# Recognition of a tryptophan-bearing helical surface by a three-helix minibinder

## The site and the starting design

A tryptophan stands out at this site: a broad aromatic side chain beside a surface otherwise made of leucines, small residues and a scatter of acids. It belongs to methylated-DNA–[protein]-cysteine S-methyltransferase from Bacteria, the target of the 68-residue minibinder studied here. Proteins of this family typically repair DNA by moving an alkyl group from guanine onto a cysteine, and in this sequence the tryptophan stands where that cysteine usually sits. Structures and outcomes alike are computed from modelled interfaces, not measured by experiment.

Target sequence: MFNIGGCSFPGVSRELPVSENYRKIWEVVRRIPPGKVATYGQVARLAGLGGQARMAGYALHAAPEEIGIPWHRVINARGQISLPRENGQYDLQKTLLEAEGIVFRNETVDLQRYRWRPEQENN

Starting binder sequence: MIDIEEFLSMSSKEQQRYLFRLMKRYVKEKRKGENADEEELREIKAELEFIHEKASTKIARMFLNVIN

Structure prediction before any mutation:
């Protein structure tokens, strides 16, 4: 079946390209300053993908290493690292955040203190 | 400062543990704020730089990116 006109047709169930959504998420994550964190839901919302916090997680997992986004600055809504402890990924993310001055208490980041608030950035 | 031949002879797991120990020392000292031993911080950073230059480990690069 040929694509006439090179466009998606109306009325067909259409999913946005995964790479386009991922790029939107990566651009938001790139803005998180050192010493601050964002939640997956916050990142998804800022990327125009509200309600898709799981998509933000997938995008961070899929990020090519060479684009160098600060994936370590994204945590869950409870202020906790979501990565498993068994493969060293948890400890890596925690160590990176601690090096930026974030303090964990009972494996939890105080989101009131450390959550990125982009509405307060200088224009 | 570690001998680079010694470091390169370690398994990947041992290299990772060594780098994490360096970084944990850095974080612990940095948390002292004004009371931090600046020479200790400088020595740890220099060792991470040395390992990155000679062995090009991903973990050392990531640690240096957050320190600098």
């Amino acid at each position: 079946m040929f694509n006439i006109g090179g466009c998606s047709f109306p009325g067909v169930s259409r999913e946005l390209p995964v790479s386009e959504n991922y790029r939107k998420i990566w651009e938001v994550v790139r803005r998180i300053p050192p010493g601050k964190v964002a939640t997956y839901g916050q990142v998804a919302r800022l990327a125009g993908l509200g309600g898709q916090a799981r998509m933000a997680g997938y995008a961070l997992h899929a990020a090519p290493e060479e684009i160098g986004i600060p994936w370590h600055r994204v945590i869950n809504a409870r202020g906790q690292i979501s990565l498993p402890r068994e493969n060293g990924q948890y400890d890596l993310q925690k160590t990176l955040l601690e090096a930026e001055g974030i303090v964990f208490r009972n494996e939890t980041v105080d989101l009131q203190r450390y959550r990125w608030r982009p509405e307060q950035e200088n224009n | 400062m570690i001998d680079i031949e010694e470091f390169l002879s370690m398994s990947s797991k041992e290299q990772q543990r060594y780098l994490f120990r360096l970084m944990k020392r850095y974080v612990k000292e940095k948390r002292k704020g004004e009371n931090a031993d600046e020479e200790e911080l400088r020595e740890i950073k220099a060792e991470l730089e040395f390992i990155h230059e000679k062995a090009s480990t991903k973990i050392a690069r990531m640690f240096l990116n957050v320190i600098n």

The tryptophan is target residue W71. Around it lie target L92, T95, L96 and A99, the acids E65, D91, E98 and E100, and a loop containing G88. The binder meets this surface with helices 2 and 4. From helix 2, F20 rests against D91 and L92, M23 against T95 and A99, and V27 against E98 and A99, while K24 and R31 form salt bridges with E98. From helix 4, K58 pairs with E65, M62 covers W71 and L92, F63 reaches L92, T95 and L96, and V66 sits against L96, A99 and E100.

Each variant below is compared with the parent, the best design reached so far.

## The charged rim and the leucine surface

The first variant carries R to I at position 31, K to M at position 58 and F to L at position 63, and it is predicted to underperform the parent in binding the target. In the parent, binder R31 and K58 form salt bridges with target E98 and E65, and F63 lies over L92, T95 and L96. The variant has no reliable modelled pose, so its new contacts cannot be described. Isoleucine cannot pair with the charge of E98, which may contribute, but the three mutations are not separated. The parent is retained.

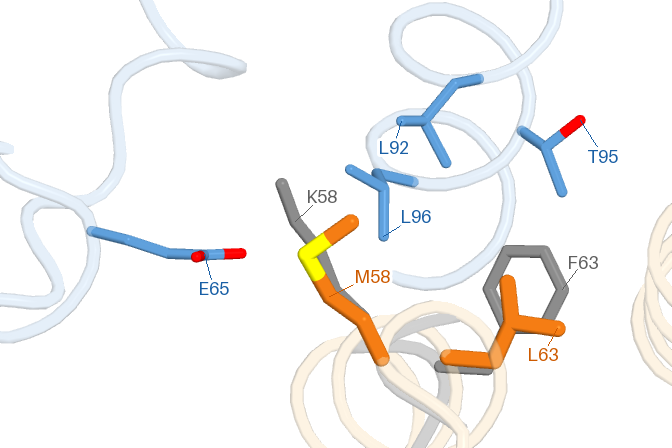
Close-up of F63L and K58M laid onto the earlier design's pose, with the old side chains gray, the new ones orange and target residues E65, L92, T95 and L96 blue. These views use one predicted model apiece and draw its polar contacts as dashes; the text follows the consensus of the predictions, so the two can differ.

Carrying Q to M at position 16 and F to L at position 20, the complex is predicted to be far more stable than the parent. On helix 2, Q16 only grazes target G88, whereas M16 rests firmly against it. L20 keeps the contacts of F20 with D91 and L92. Nearby, K24 exchanges its hydrogen bond to T95 and salt bridge with E98 for a salt bridge with D91. The added apolar contact at G88 is a likely contributor, although the two mutations arrive together. This variant becomes the parent.

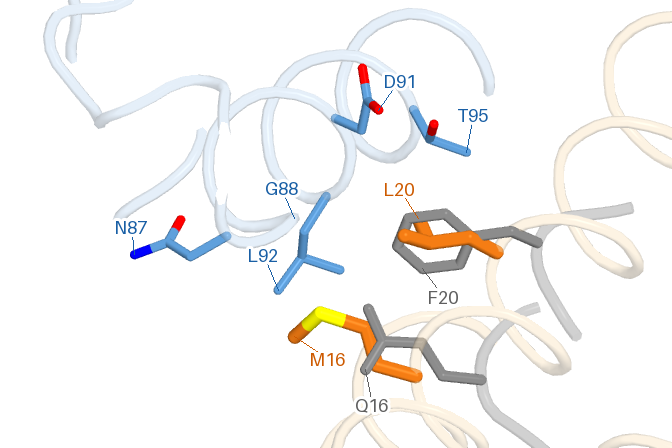
Close-up of F20L and Q16M, with target residues N87, G88, D91, L92 and T95.

For the variant with K to Q at position 30, I to A at position 59 and M to D at position 62, the predicted effect is favorable for binding. Q30 gains a light contact with target E98 and A99, where K30 had none that lasted. A59 touches L92 as slightly as I59 did. M62 lies against W71 and L96, and D62 keeps only L96. Elsewhere, R31 loses its salt bridge with E98 and V66 its contact with A99. More contacts are lost than gained, so they do not explain the improvement. The variant is nonetheless carried forward as the parent.

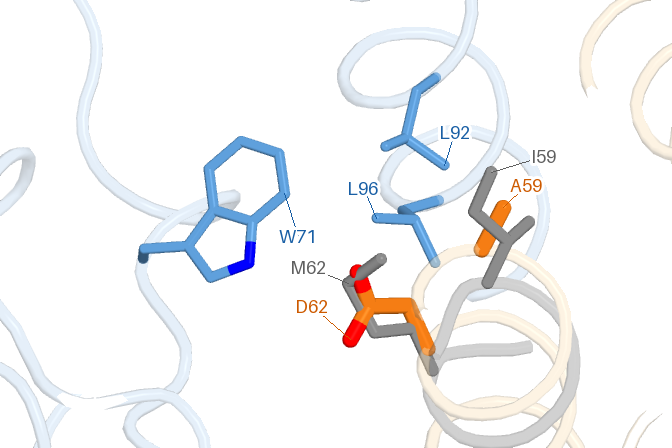
Close-up of M62D and I59A, with target residues W71, L92 and L96.

## The middle of helix 2

Computationally, the binder carrying K to P at position 24 and A to G at position 59 is expected to bind far less favorably than the parent. K24 lightly touches target D91 and T95, and A59 lightly touches L92. No dependable pose is available for the variant. Proline disrupts the interior of a helix, and this probably matters more than the loss of two slight contacts, though glycine at position 59 may add to the harm. The parent stays in place.

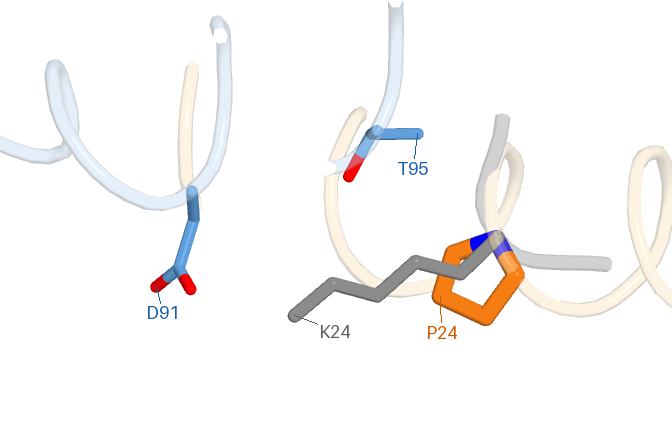
Close-up of K24P laid onto the earlier design's pose, with target residues D91 and T95.

Considered next is the binder carrying L to T at position 20 and R to K at position 31, which is predicted to underperform the parent. L20 spans target D91 and L92, but T20 retains only D91. R31 hydrogen-bonds through its side chain to the backbone of I102, while K31 merely brushes E98. D62 gains a hydrogen bond to W71 and V66 regains A99, yet R61 loses its salt bridge with E65. Threonine is smaller and more polar than leucine, which plausibly weakens the contact with L92. The parent is unchanged.

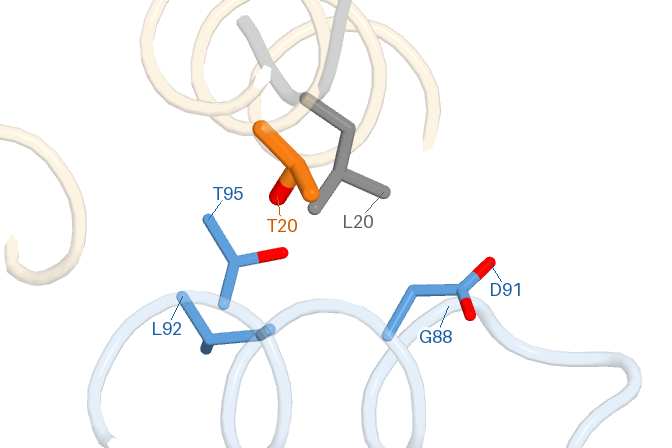
Close-up of L20T, with target residues G88, D91, L92 and T95.

Carrying K to A at position 13 and L to F at position 20, the complex is predicted to be far less stable than the parent. K13 makes a slight contact with target E86, and L20 again covers D91 and L92. The variant's pose is too uncertain to interpret. Phenylalanine is bulkier than leucine and may fit poorly here, but the loss of the lysine at position 13 could also contribute. The parent is kept.

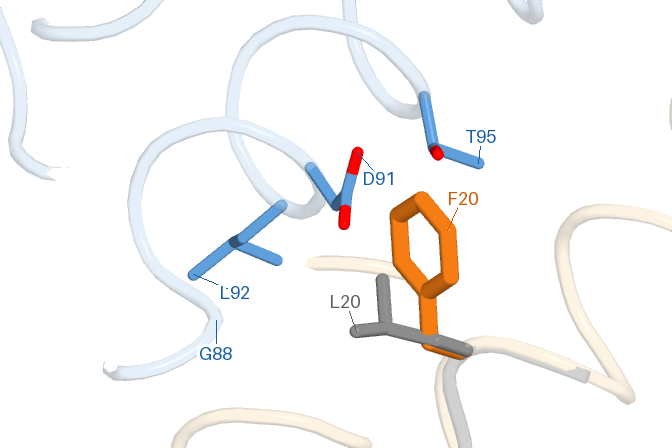
Close-up of L20F laid onto the earlier design's pose, with target residues G88, D91, L92 and T95.

## The far end of helix 4

For the variant with K to H at position 58 and V to Y at position 66, the predicted effect is strongly unfavorable for binding. H58 still lies against target E65 and adds a hydrogen bond to it. V66 sits on L96 and E100, whereas Y66 turns to P70 and H72 and hydrogen-bonds to the backbone of G68 and I69. D62 also loses L96, and F63 loses L92. M23 trades T95 for L92, which A59 now covers as well. The larger tyrosine may be too big for valine's place beside L96. The parent does not change.

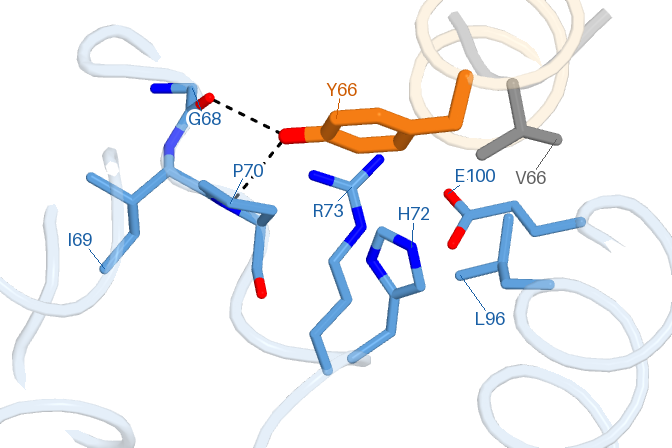
Close-up of V66Y, with target residues G68, I69, P70, H72, R73, L96 and E100.

Computationally, the binder carrying K to A at position 24 and V to H at position 66 is expected to bind far less favorably than the parent. K24 has light contacts with target D91 and T95, and V66 rests on L96 and E100. The model of the variant gives no trustworthy replacement contacts. Histidine is more polar than valine, a likely disadvantage beside L96, but the loss of lysine's charge near D91 may also matter. The parent remains.

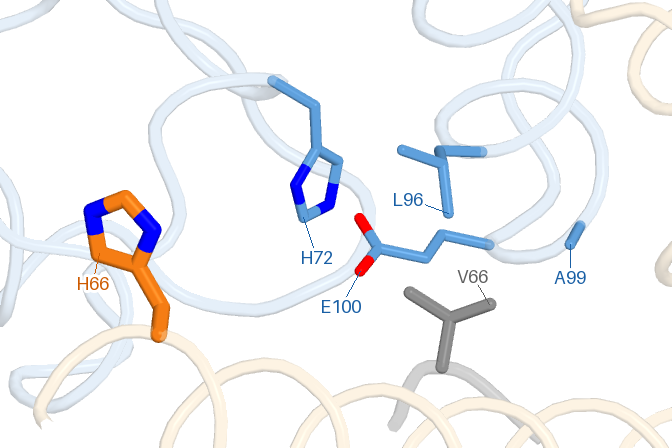
Close-up of V66H laid onto the earlier design's pose, with target residues H72, L96, A99 and E100.

## The E98 edge and the outer faces

The next binder, carrying R to K at position 31 and L to M at position 41, is predicted to outperform the parent in binding the target. R31 hydrogen-bonds to the backbone of target I102, while K31 forms a salt bridge with E98. Position 41, on helix 3, has no lasting target contact before or after. L20 gains G88, and the side chain of Q30 gains a hydrogen bond to the backbone of A99. M23 shifts from T95 to L92, F63 loses L92, and R61 loses its salt bridge with E65. The new charge pairing with E98 may help, although L41M is not isolated from it. This variant becomes the parent.

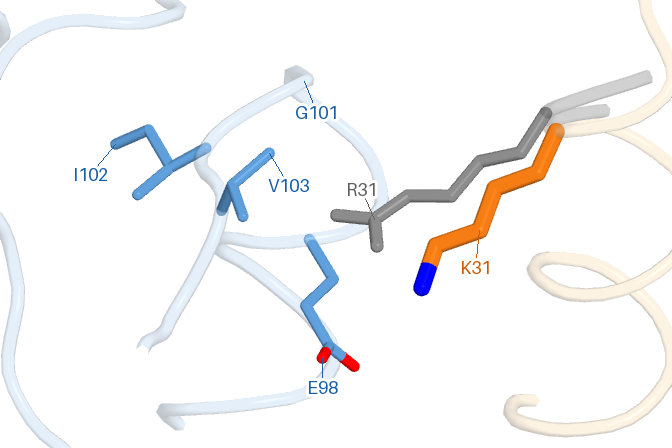
Close-up of R31K, with target residues E98, G101, I102 and V103.

Carrying S to K at position 12, E to A at position 34 and E to A at position 43, the complex is predicted to be about as stable as the parent. None of these binder residues has a lasting target contact in either form, which fits the absence of a clear effect. The parent is retained.

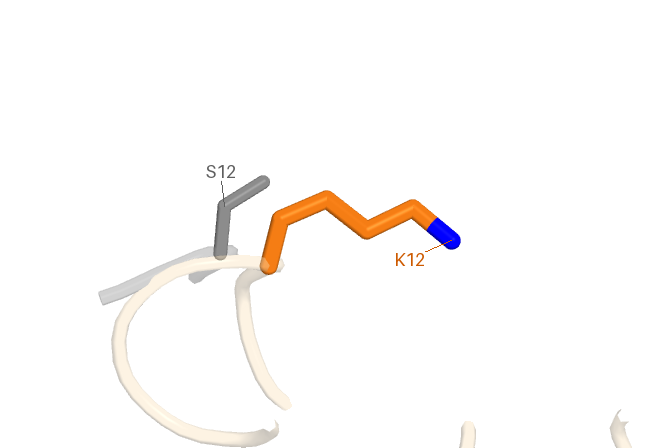
Close-up of S12K, with no target residue close enough to be drawn.

For the variant with K to W at position 13 and M to H at position 23, the predicted effect is strongly unfavorable for binding. K13 lightly touches target E86, and M23 rests on L92. The variant lacks a reliable pose. Histidine is more polar than methionine and so probably suits L92 less well, but the large tryptophan may also be at fault. The parent is kept.

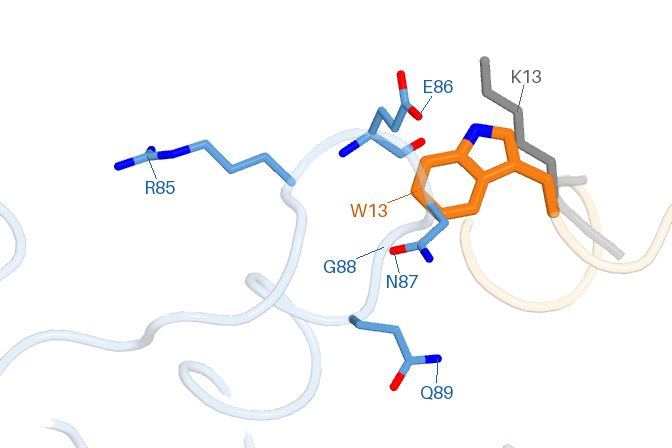
Close-up of K13W laid onto the earlier design's pose, with target residues R85, E86, N87, G88 and Q89.

Computationally, the binder carrying E to L at position 40 and E to D at position 47 is expected to bind far less favorably than the parent. Both glutamates lie on helix 3 without lasting target contacts, and the variant's pose is not dependable. The contacts therefore leave this large loss unexplained. The parent stands.

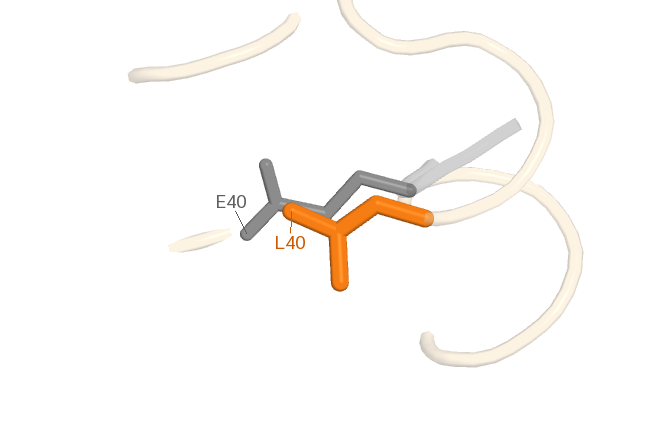
Close-up of E40L laid onto the earlier design's pose, with no target residue close enough to be drawn.

The binder carrying K to A at position 32, E to Q at position 38 and T to S at position 57 is predicted to match the parent closely. All three positions lack lasting target contacts before and after, consistent with a result that barely moves. The parent is unchanged.

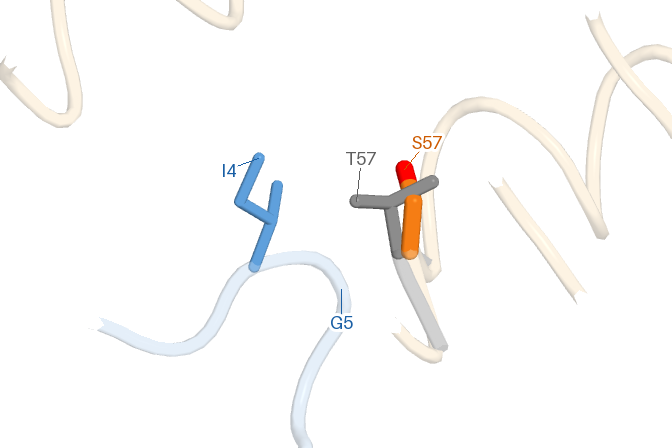
Close-up of T57S, with the old binder laid onto the new pose and target residues I4 and G5.

## Return to the core contacts and position 58

Carrying L to M at position 20, D to N at position 62 and I to M at position 67, the complex is predicted to be far less stable than the parent. L20 covers target G88, D91 and L92, D62 hydrogen-bonds to W71 and lies against L96, and I67 lightly touches A99. The variant has no reliable pose. These are modest changes in size, and the contacts do not show which one causes the loss. The parent remains.

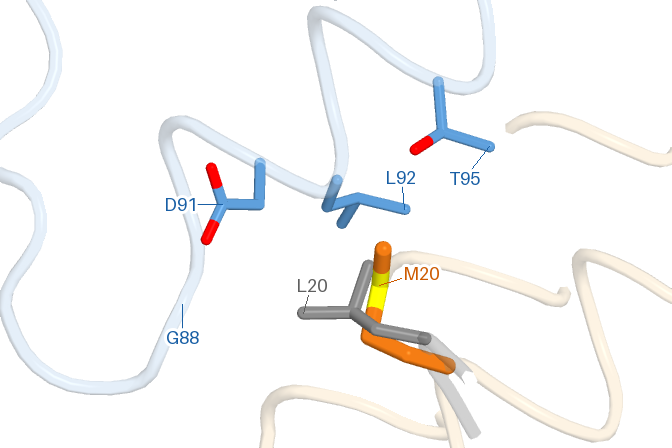
Close-up of L20M, with target residues G88, D91, L92 and T95.

For the variant with L to S at position 19 and K to T at position 58, the predicted effect is roughly neutral for binding. L19 and S19 both lack lasting target contacts. K58 rests on target E65, which T58 only grazes, and M16 loses its contact with G88. Lysine's charge at position 58 may therefore contribute little in this parent, which is retained.

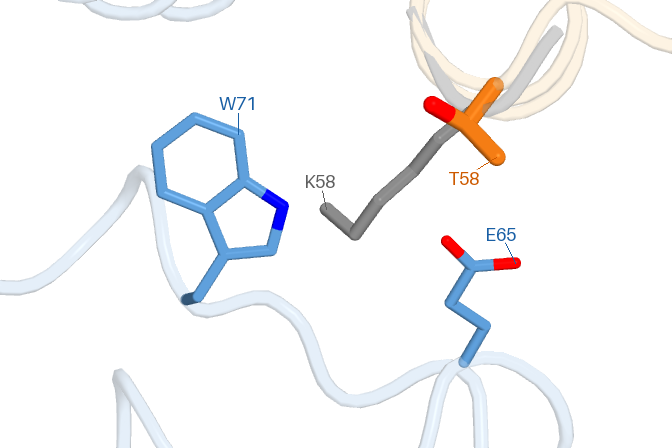
Close-up of K58T, with target residues E65 and W71.

Computationally, the binder carrying R to K at position 17 and K to T at position 58 is expected to bind comparably to the parent. Position 17 has no lasting target contact in either form. T58 keeps the contact with E65 here, although V66 loses L96. The result again suggests that a small polar side chain is tolerated at position 58. The parent does not change.

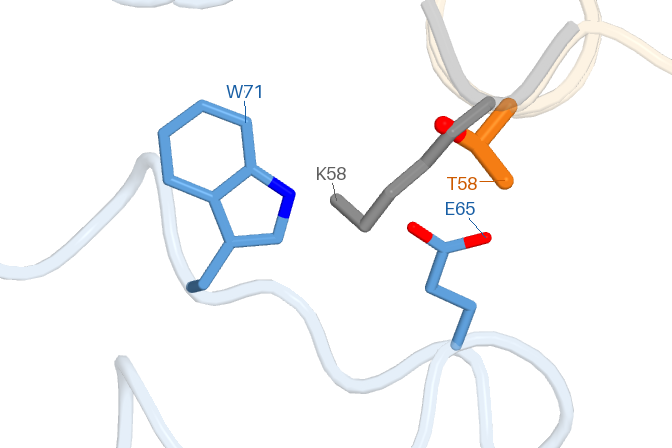
Close-up of K58T in the variant that also carries R17K, with target residues E65 and W71.

The binder carrying E to Q at position 38 and E to L at position 40 is predicted to match the parent closely. Neither position has a lasting target contact, though Q30 loses its packing against target A99. Since E40L is tolerated here, it is unlikely to account alone for the loss seen when it accompanies E47D. The parent is kept.

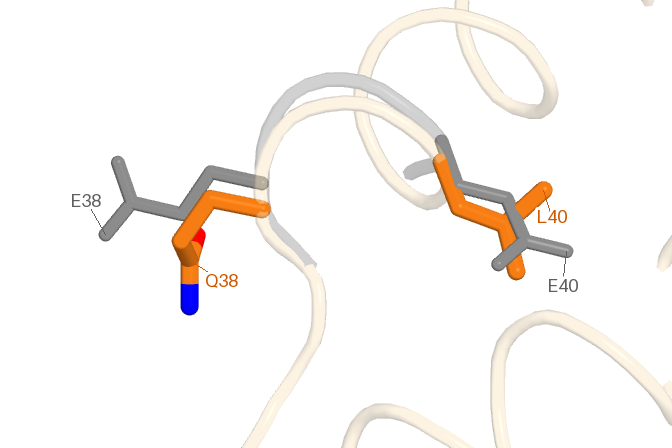
Close-up of E38Q and E40L, with no target residue close enough to be drawn.

The best design overall is thus the variant that introduced R31K and L41M, built on the two earlier improvements. It is predicted to bind far better than the starting design.

Final binder sequence: MIDIEEFLSMSSKEQMRYLLRLMKRYVKEQKKGENADEEEMREIKAELEFIHEKASTKAARDFLNVIN

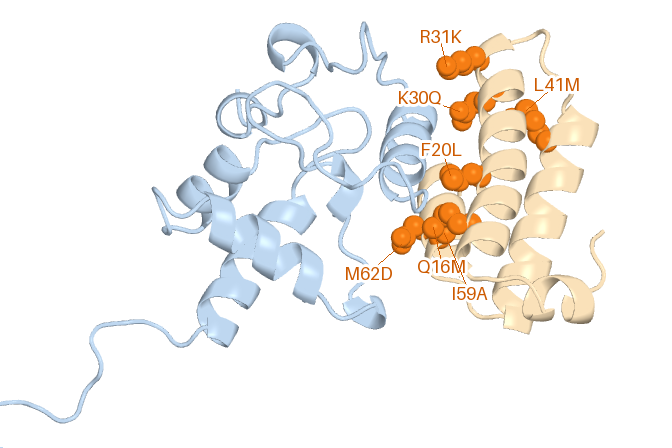
The whole final complex, with the target pale blue, the binder pale orange and the side chains that differ from the start shown as orange spheres.

## What this target wants from a binder

The predictions favor an apolar strip on helix 2 facing target G88, D91 and L92. Leucine suits position 20 best among the residues tried: phenylalanine, threonine and methionine all occur in weaker variants, though never alone. Methionine at position 16 arrives with the largest gain, but its contact with G88 can disappear without a clear penalty. Methionine at position 23 covers L92, and the one variant with histidine there fares far worse, in company with K13W.

The acidic residues favor basic partners on helix 2. Lysine at position 24 pairs with D91, and both proline and alanine appear there in much weaker variants. Lysine at position 31 pairs with E98 in the final design, but the same residue also appears in a weaker variant alongside L20T, so its benefit depends on context or on its partners. Lysine at position 13 is best left alone, since alanine and tryptophan both accompany large losses. At position 58, by contrast, threonine serves about as well as lysine.

On helix 4, position 66 needs a compact apolar side chain beside L96. Valine fills that role, while variants with the larger tyrosine or the polar histidine are far weaker. Aspartate at position 62 can hydrogen-bond to W71 and arrives with an improvement, although neither its own effect nor that of asparagine is isolated.

Away from the interface, positions 12, 17, 19, 32, 34, 38, 43 and 57 tolerate the mutations tried. Lack of contact is no guarantee of safety, however: the variant combining E40L and E47D loses heavily for reasons the contacts do not reveal. The predictions therefore favor keeping the leucine, lysine and valine anchors, avoiding proline within helix 2, and testing changes singly wherever credit remains shared.